# Interface variants of a minibinder against an *Actinoplanes* histidine kinase

The starting design is a 63-residue minibinder that lays two helices against a multi-sensor hybrid histidine kinase from *Actinoplanes*.

Target sequence, possibly a single domain: MPGEEHRRGIRARLDEIGGTEHPGPGRALVARLLRSYVTKTPPGIDRLAELCRAGDVEGVRDQAHALKGSATNLGVTALAVLFAELESAARAGRLPRTDALLSQVRATYEEVAPVCTRLAEELEGPAAP

Starting design: MSEKDKEYLEEIRIVFSRAKTKEELRDWKDIFADVMKGLEKENGLDLDAFEEAFQEALKKLKN

Co-folded model of the target and the binder:
Amino acid sequence: MPGEEHRRGIRARLDEIGGTEHPGPGRALVARLLRSYVTKTPPGIDRLAELCRAGDVEGVRDQAHALKGSATNLGVTALAVLFAELESAARAGRLPRTDALLSQVRATYEEVAPVCTRLAEELEGPAAP
Amino acid sequence: MSEKDKEYLEEIRIVFSRAKTKEELRDWKDIFADVMKGLEKENGLDLDAFEEAFQEALKKLKN
């Protein structure tokens, strides 16, 4: 199941960072990070698409790089790979071929977003005694 | 200021301390910035302390 793979990657990164093993502000902070990611990523992808349509090669490079950084830090590996491909395409001046990559980004985000939301809800909920 | 705000900042310092590169640290700062603005509005969290935490971690990565 794609959602299970996304969850494992995100969870593994969060465990590596630490701060979620104890109930309290570390869990609340990570939950806020996950919700912020869900809130900010759709307009970030829309901005990336707009930059592609405008032919703004440097803008695409910079926006894809930023989206890659956020995805990488939160363990959203599938999106990080796609944003890296978009960044690479922009460096090579291949913006016309970005439509397929953008479609993959949107489809992958639709798989990732509910995973992030569920993980945030789990971190916000009551911890075991 | 508040005890909860101090605990949030402590967790942020831990995450910052684990960044291996300036790029990774800067990416973390950007991710946290929106969260911290929300916390400032809700709790009056000190954004100067957040910036100080970032600068402390950045100094460790001056290689």

On binder helix 1, E7, Y8, E11 and I12 cover target P25, G26, A28 and L29, while V15 and R18 meet target I17. On helix 2, W28, I31, F32 and V35 face a largely nonpolar surface that includes target I17, L29, L33 and L74. Around them, binder E24, D34 and E42 form salt bridges with target R13, K40 and R32, respectively.

All structures and effects described here come from computation, not experiment. Mutations are always in the binder, and each mutant is built from, and compared with, the running best.

## 1. E23D

The predicted affinity conferred by E23D roughly equals that of the starting design, which remains the running best. The shorter aspartate loses the hydrogen bond to target H65, suggesting that this bond contributes little.

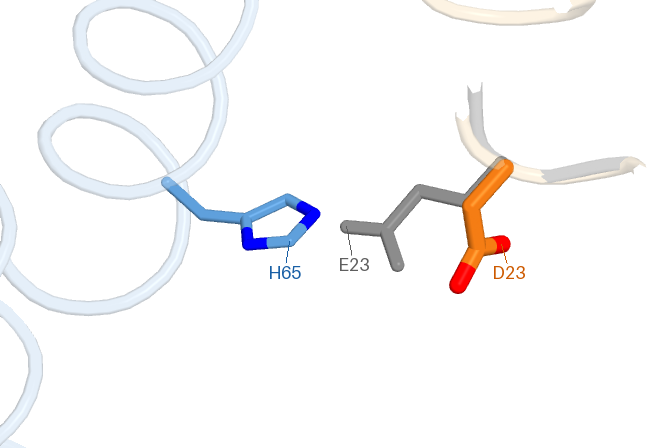
E23D beside target H65, with the old side chain gray, the new one orange and target residues blue. Here and below, any dashes link polar atoms that lie close in one sampled model; the text follows the consensus of the predictions, so the two can differ.

## 2. D34E

With D34E, the target is expected to find the binder an essentially unchanged partner. Glutamate preserves the salt bridge to target K40 but no longer rests against that lysine. The mutation is not retained.

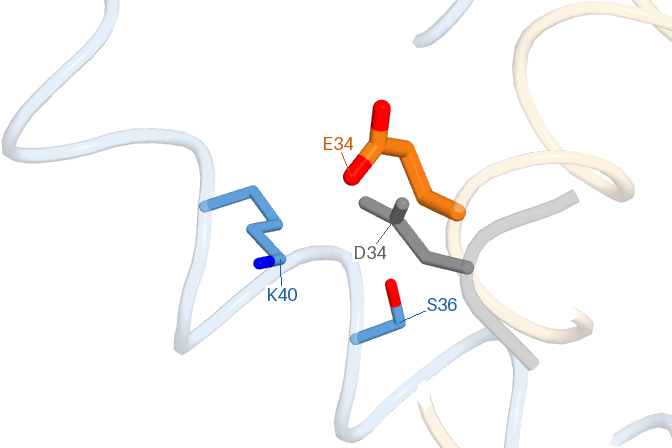
D34E with target S36 and K40.

## 3. D34P

D34P is predicted to render the binder far more potent at binding, and this mutant becomes the running best. Proline gives up the salt bridge but still lies against target K40. Helix 1 also adjusts: E11 and R18 gain hydrogen bonds to the target backbone at G26 and G18, while some packing is lost. An uncharged ring may suit this site better than an acid, or proline may reshape the helix favorably.

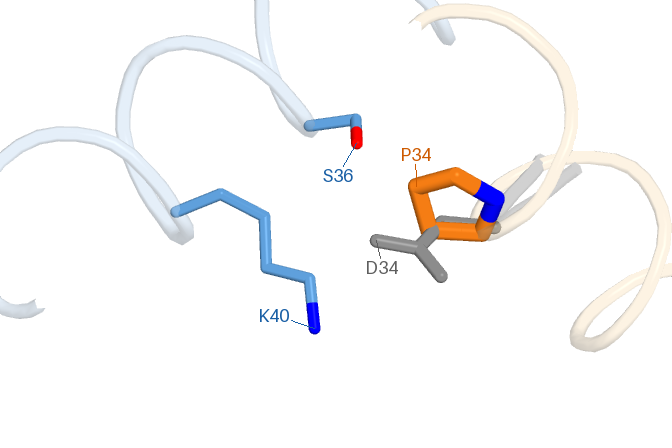
D34P with target S36 and K40.

## 4. I31L

The modelled affinity conferred by I31L exceeds that of the running best, and the mutation is carried forward. Leucine keeps contact with target S70 and L74 and exchanges N73 for L33, while the two new hydrogen bonds from helix 1 disappear. Moving the side-chain branch away from the backbone may improve the fit among the target's leucines.

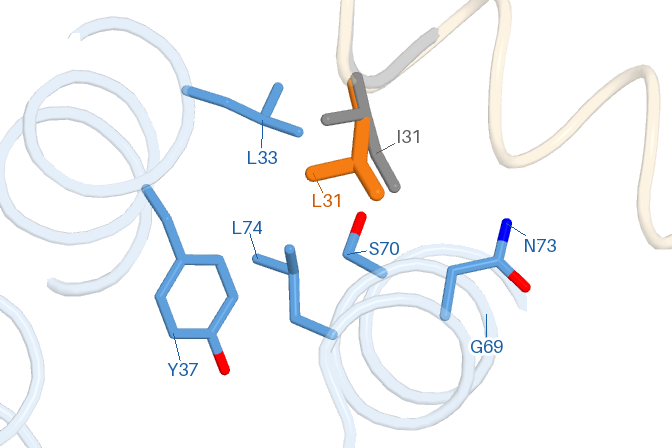
I31L among target L33, Y37, G69, S70, N73 and L74.

## 5. R18P

If R18P is introduced, the target is predicted to find the binder a far looser partner, so R18 stays. Arginine lies against target I17 and hydrogen-bonds to the backbone of E16 and I17. Proline cannot donate such bonds and may distort helix 1, although the mutant cannot be placed reliably enough to check.

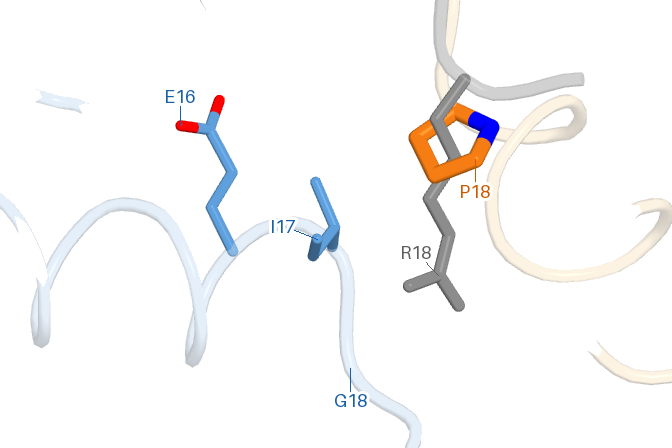
R18P near target E16, I17 and G18.

## 6. E24T

E24T is computed to leave the binder much less potent at binding and is set aside. Glutamate makes a salt bridge with target R13 and a backbone hydrogen bond with target N73, whereas the short, neutral threonine holds no lasting contact. Binder W28 also leaves N73, suggesting that E24 anchors this end of helix 2.

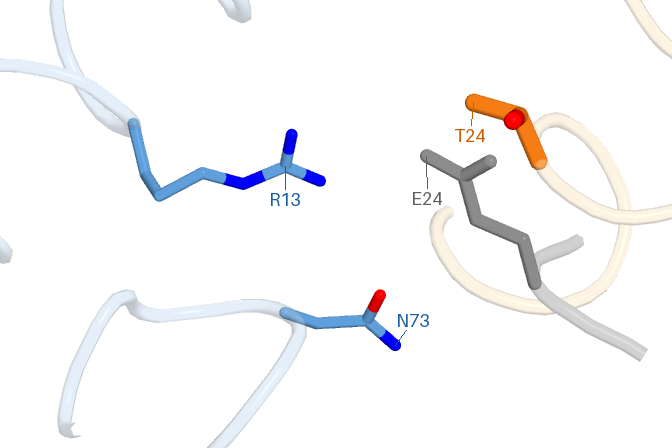
E24T with target R13 and N73.

## 7. I12M/W28L/V35W

The predicted affinity conferred by I12M/W28L/V35W falls far below that of the running best, and none of the three is kept. The original residues touch target L29 (from I12), I17 and N73 (from W28), and R32 and L33 (from V35). No dependable complex emerges for the mutant. Disrupted nonpolar packing is plausible, but no single mutation can be blamed.

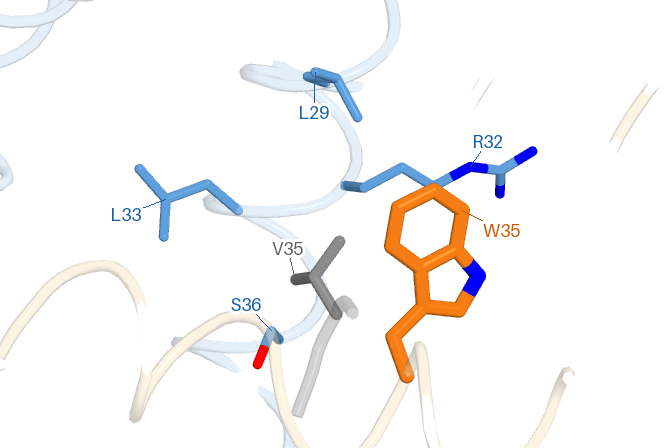
V35W with target L29, R32, L33 and S36.

## 8. D5A/D30P/M36A

With D5A/D30P/M36A, the target is expected to find a tighter partner, and this mutant becomes the running best. Positions 5 and 30 have no stable target contact before or after, and alanine removes only a glancing touch between M36 and target L29. Binder E23 also loses its bond to target H65. The contacts do not explain the gain, which belongs to the three mutations jointly.

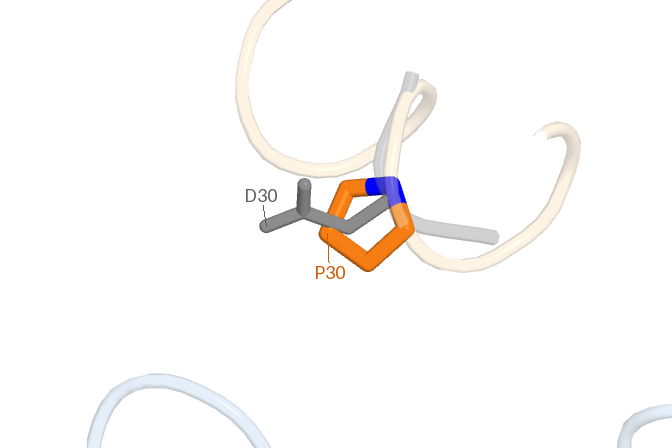
D30P, with no target residue near enough to be drawn.

## 9. E42Y

E42Y is predicted to leave the binder about equally potent at binding and is not adopted. Tyrosine forfeits the salt bridge to target R32, while binder L31 gains a backbone hydrogen bond with target S36. Either this peripheral bridge matters little or the new bond offsets its loss.

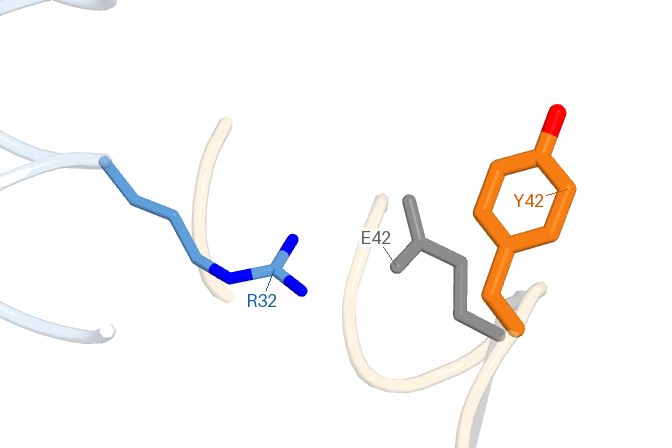
E42Y beside target R32.

## 10. I14V/R18Q/E24R

The computed affinity conferred by I14V/R18Q/E24R trails that of the running best by a wide margin, and the mutant is dropped. Position 14 stays off the interface, and Q18 only grazes target I17, G18 and G19. R24 pairs with target E16 but brings a positive charge close to target R13. Losing the R13 bridge is a plausible cause, as with E24T, though it is not isolated here.

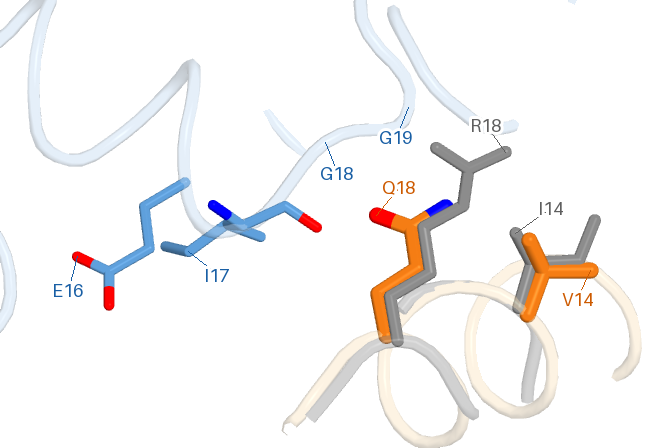
R18Q and I14V with target E16, I17, G18 and G19, the old binder superposed on the new pose.

## 11. V35Y

If V35Y is engineered in, the target is predicted to find a much looser partner, so valine remains. Tyrosine keeps contact with target R32 but trades L33 for L29, and binder Y8, E11 and I12 each lose a contact. The large ring may crowd helix 1 away from the target.

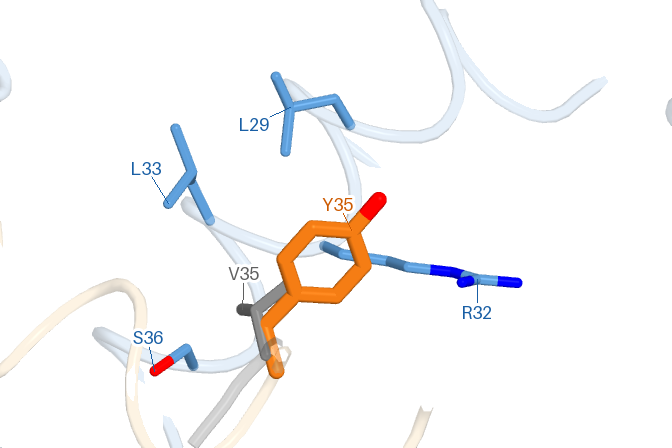
V35Y with target L29, R32, L33 and S36.

## 12. R18M/W28Y/F32V

R18M/W28Y/F32V is expected to render the binder far less potent at binding and is discarded. The binder docks differently: M18 loses target I17, while Y28 and V32 both meet target P25 in place of I17, N73, L29 and L33. The original side chains probably help set the orientation, but their separate roles are unresolved.

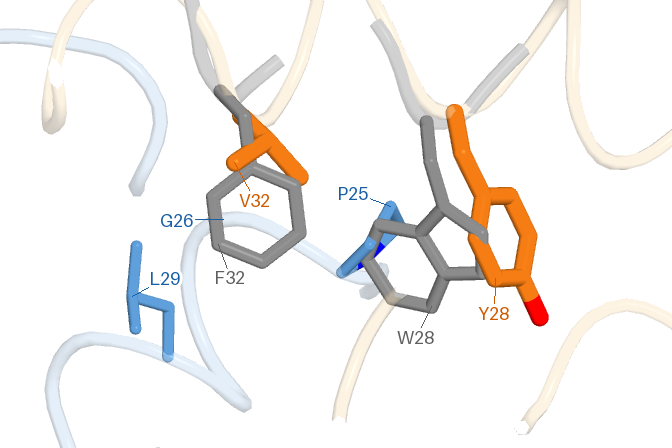
W28Y and F32V with target P25, G26 and L29, the old binder superposed on the new pose.

## 13. D27E

The modelled affinity conferred by D27E lags far behind that of the running best, which keeps D27. Aspartate sits against target G69, whereas glutamate merely brushes target R13 and N73, and the contacts of helix 1 shift. Since the charge is unchanged, the close approach to glycine probably leaves no room for an extra methylene.

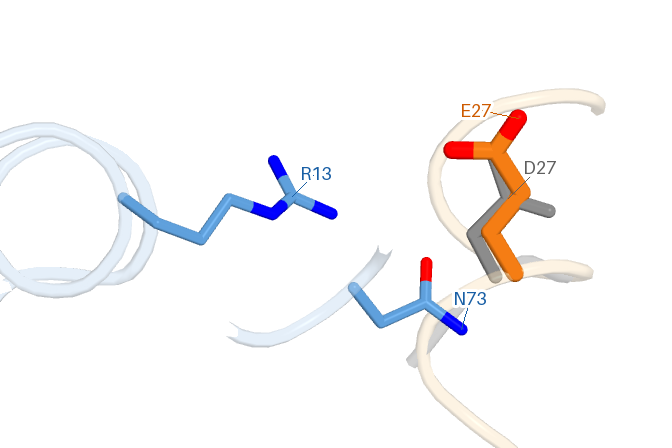
D27E with target R13 and N73, the old binder superposed on the new pose.

## 14. E11I

With E11I, the target is expected to find a looser partner, and E11 is retained. Isoleucine keeps target P25 and G26 and adds L29, while binder V15 gains target I17. These added contacts do not explain the decline; glutamate may simply suit a partly exposed helical site better.

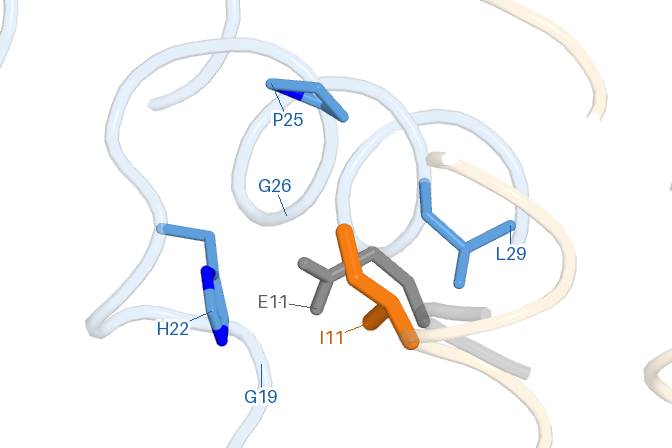
E11I with target G19, H22, P25, G26 and L29.

## 15. L31M

L31M is computed to leave binding potency about the same, so leucine stays. Methionine preserves the contacts with target S70 and L74 and adds N73. Like leucine and unlike isoleucine, it lacks a branch at the β-carbon, which may be what this site prefers.

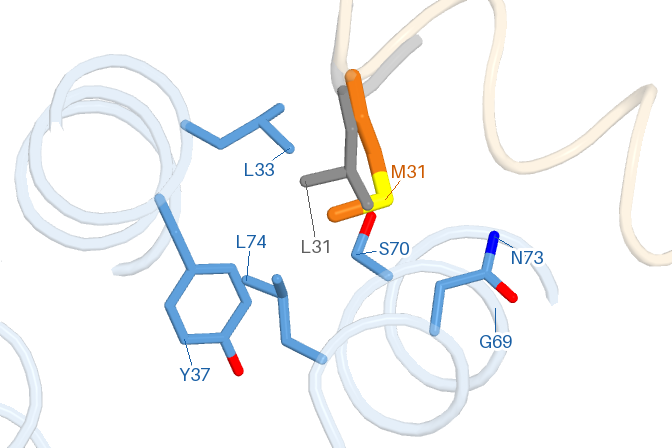
L31M among target L33, Y37, G69, S70, N73 and L74.

## 16. P34Y

The predicted affinity conferred by P34Y approximately matches that of the running best, which keeps proline. Tyrosine also lies against target K40 and additionally reaches S36. This suggests that the earlier gain at position 34 owes more to replacing an acid with an uncharged ring than to proline's backbone geometry.

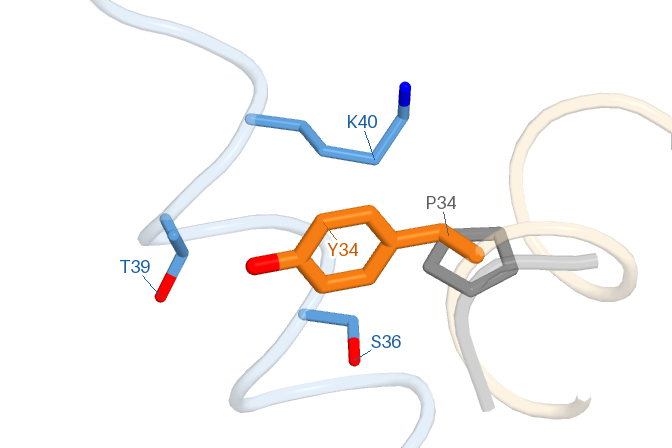
P34Y with target S36, T39 and K40.

## 17. E24K

If E24K is introduced, the target is predicted to find a far looser partner, and the mutation is rejected. Lysine bridges to target E16 but loses the links to target R13 and N73, and helix 1 rearranges its contacts. As in the mutant containing E24R, pairing with E16 appears to be no substitute for pairing with R13.

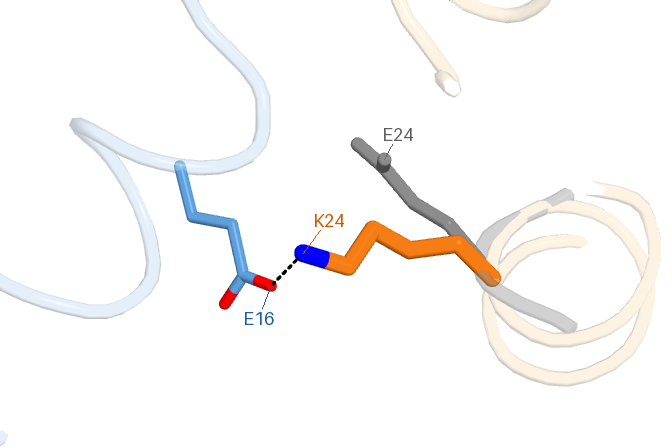
E24K with target E16, the old binder superposed on the new pose.

## 18. E11W/R18Y/E24Q

E11W/R18Y/E24Q is predicted to render the binder far less potent at binding, leaving the running best in place. The replaced residues contact target P25 and G26 (from E11), I17 (from R18), and R13 and N73 (from E24). No trustworthy binding mode is found. Each position has also proved sensitive alone, so any or all may contribute.

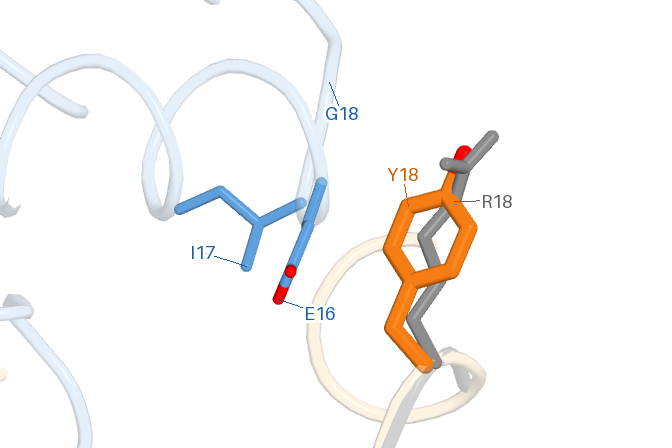
R18Y near target E16, I17 and G18, the mutant superposed on the earlier design's pose.

## The resulting design and the target's preferences

The best design overall is mutant 8, which carries D5A/D30P/I31L/D34P/M36A. Its interface is modelled with confidence, and it is predicted to bind far better than the starting design.

Final sequence: MSEKAKEYLEEIRIVFSRAKTKEELRDWKPLFAPVAKGLEKENGLDLDAFEEAFQEALKKLKN

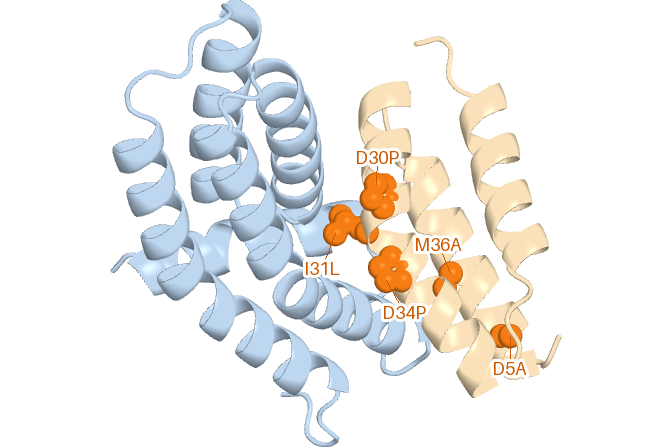
The final complex, with the target pale blue, the binder pale orange and side chains that differ from the start as orange spheres.

The predictions favor a closely fitted nonpolar face on binder helix 2. Leucine or methionine suits position 31 against target S70 and L74, compact valine suits position 35 against target R32 and L33, and proline or tyrosine suits position 34 beside target K40. Binder W28 and F32 appear worth keeping, although they are changed only in combinations. Around this face, the favored residues are glutamate at 24 for target R13, short aspartate at 27 over target G69, arginine at 18 against target I17, and glutamate at 11 by target P25 and G26. The polar contacts from binder positions 23 and 42 seem dispensable.

The predictions argue against neutralizing or reversing the charge at 24, lengthening 27, placing a bulky aromatic at 35, putting proline at 18 or isoleucine at 11, and leaving an acid at 34 merely because it forms a salt bridge.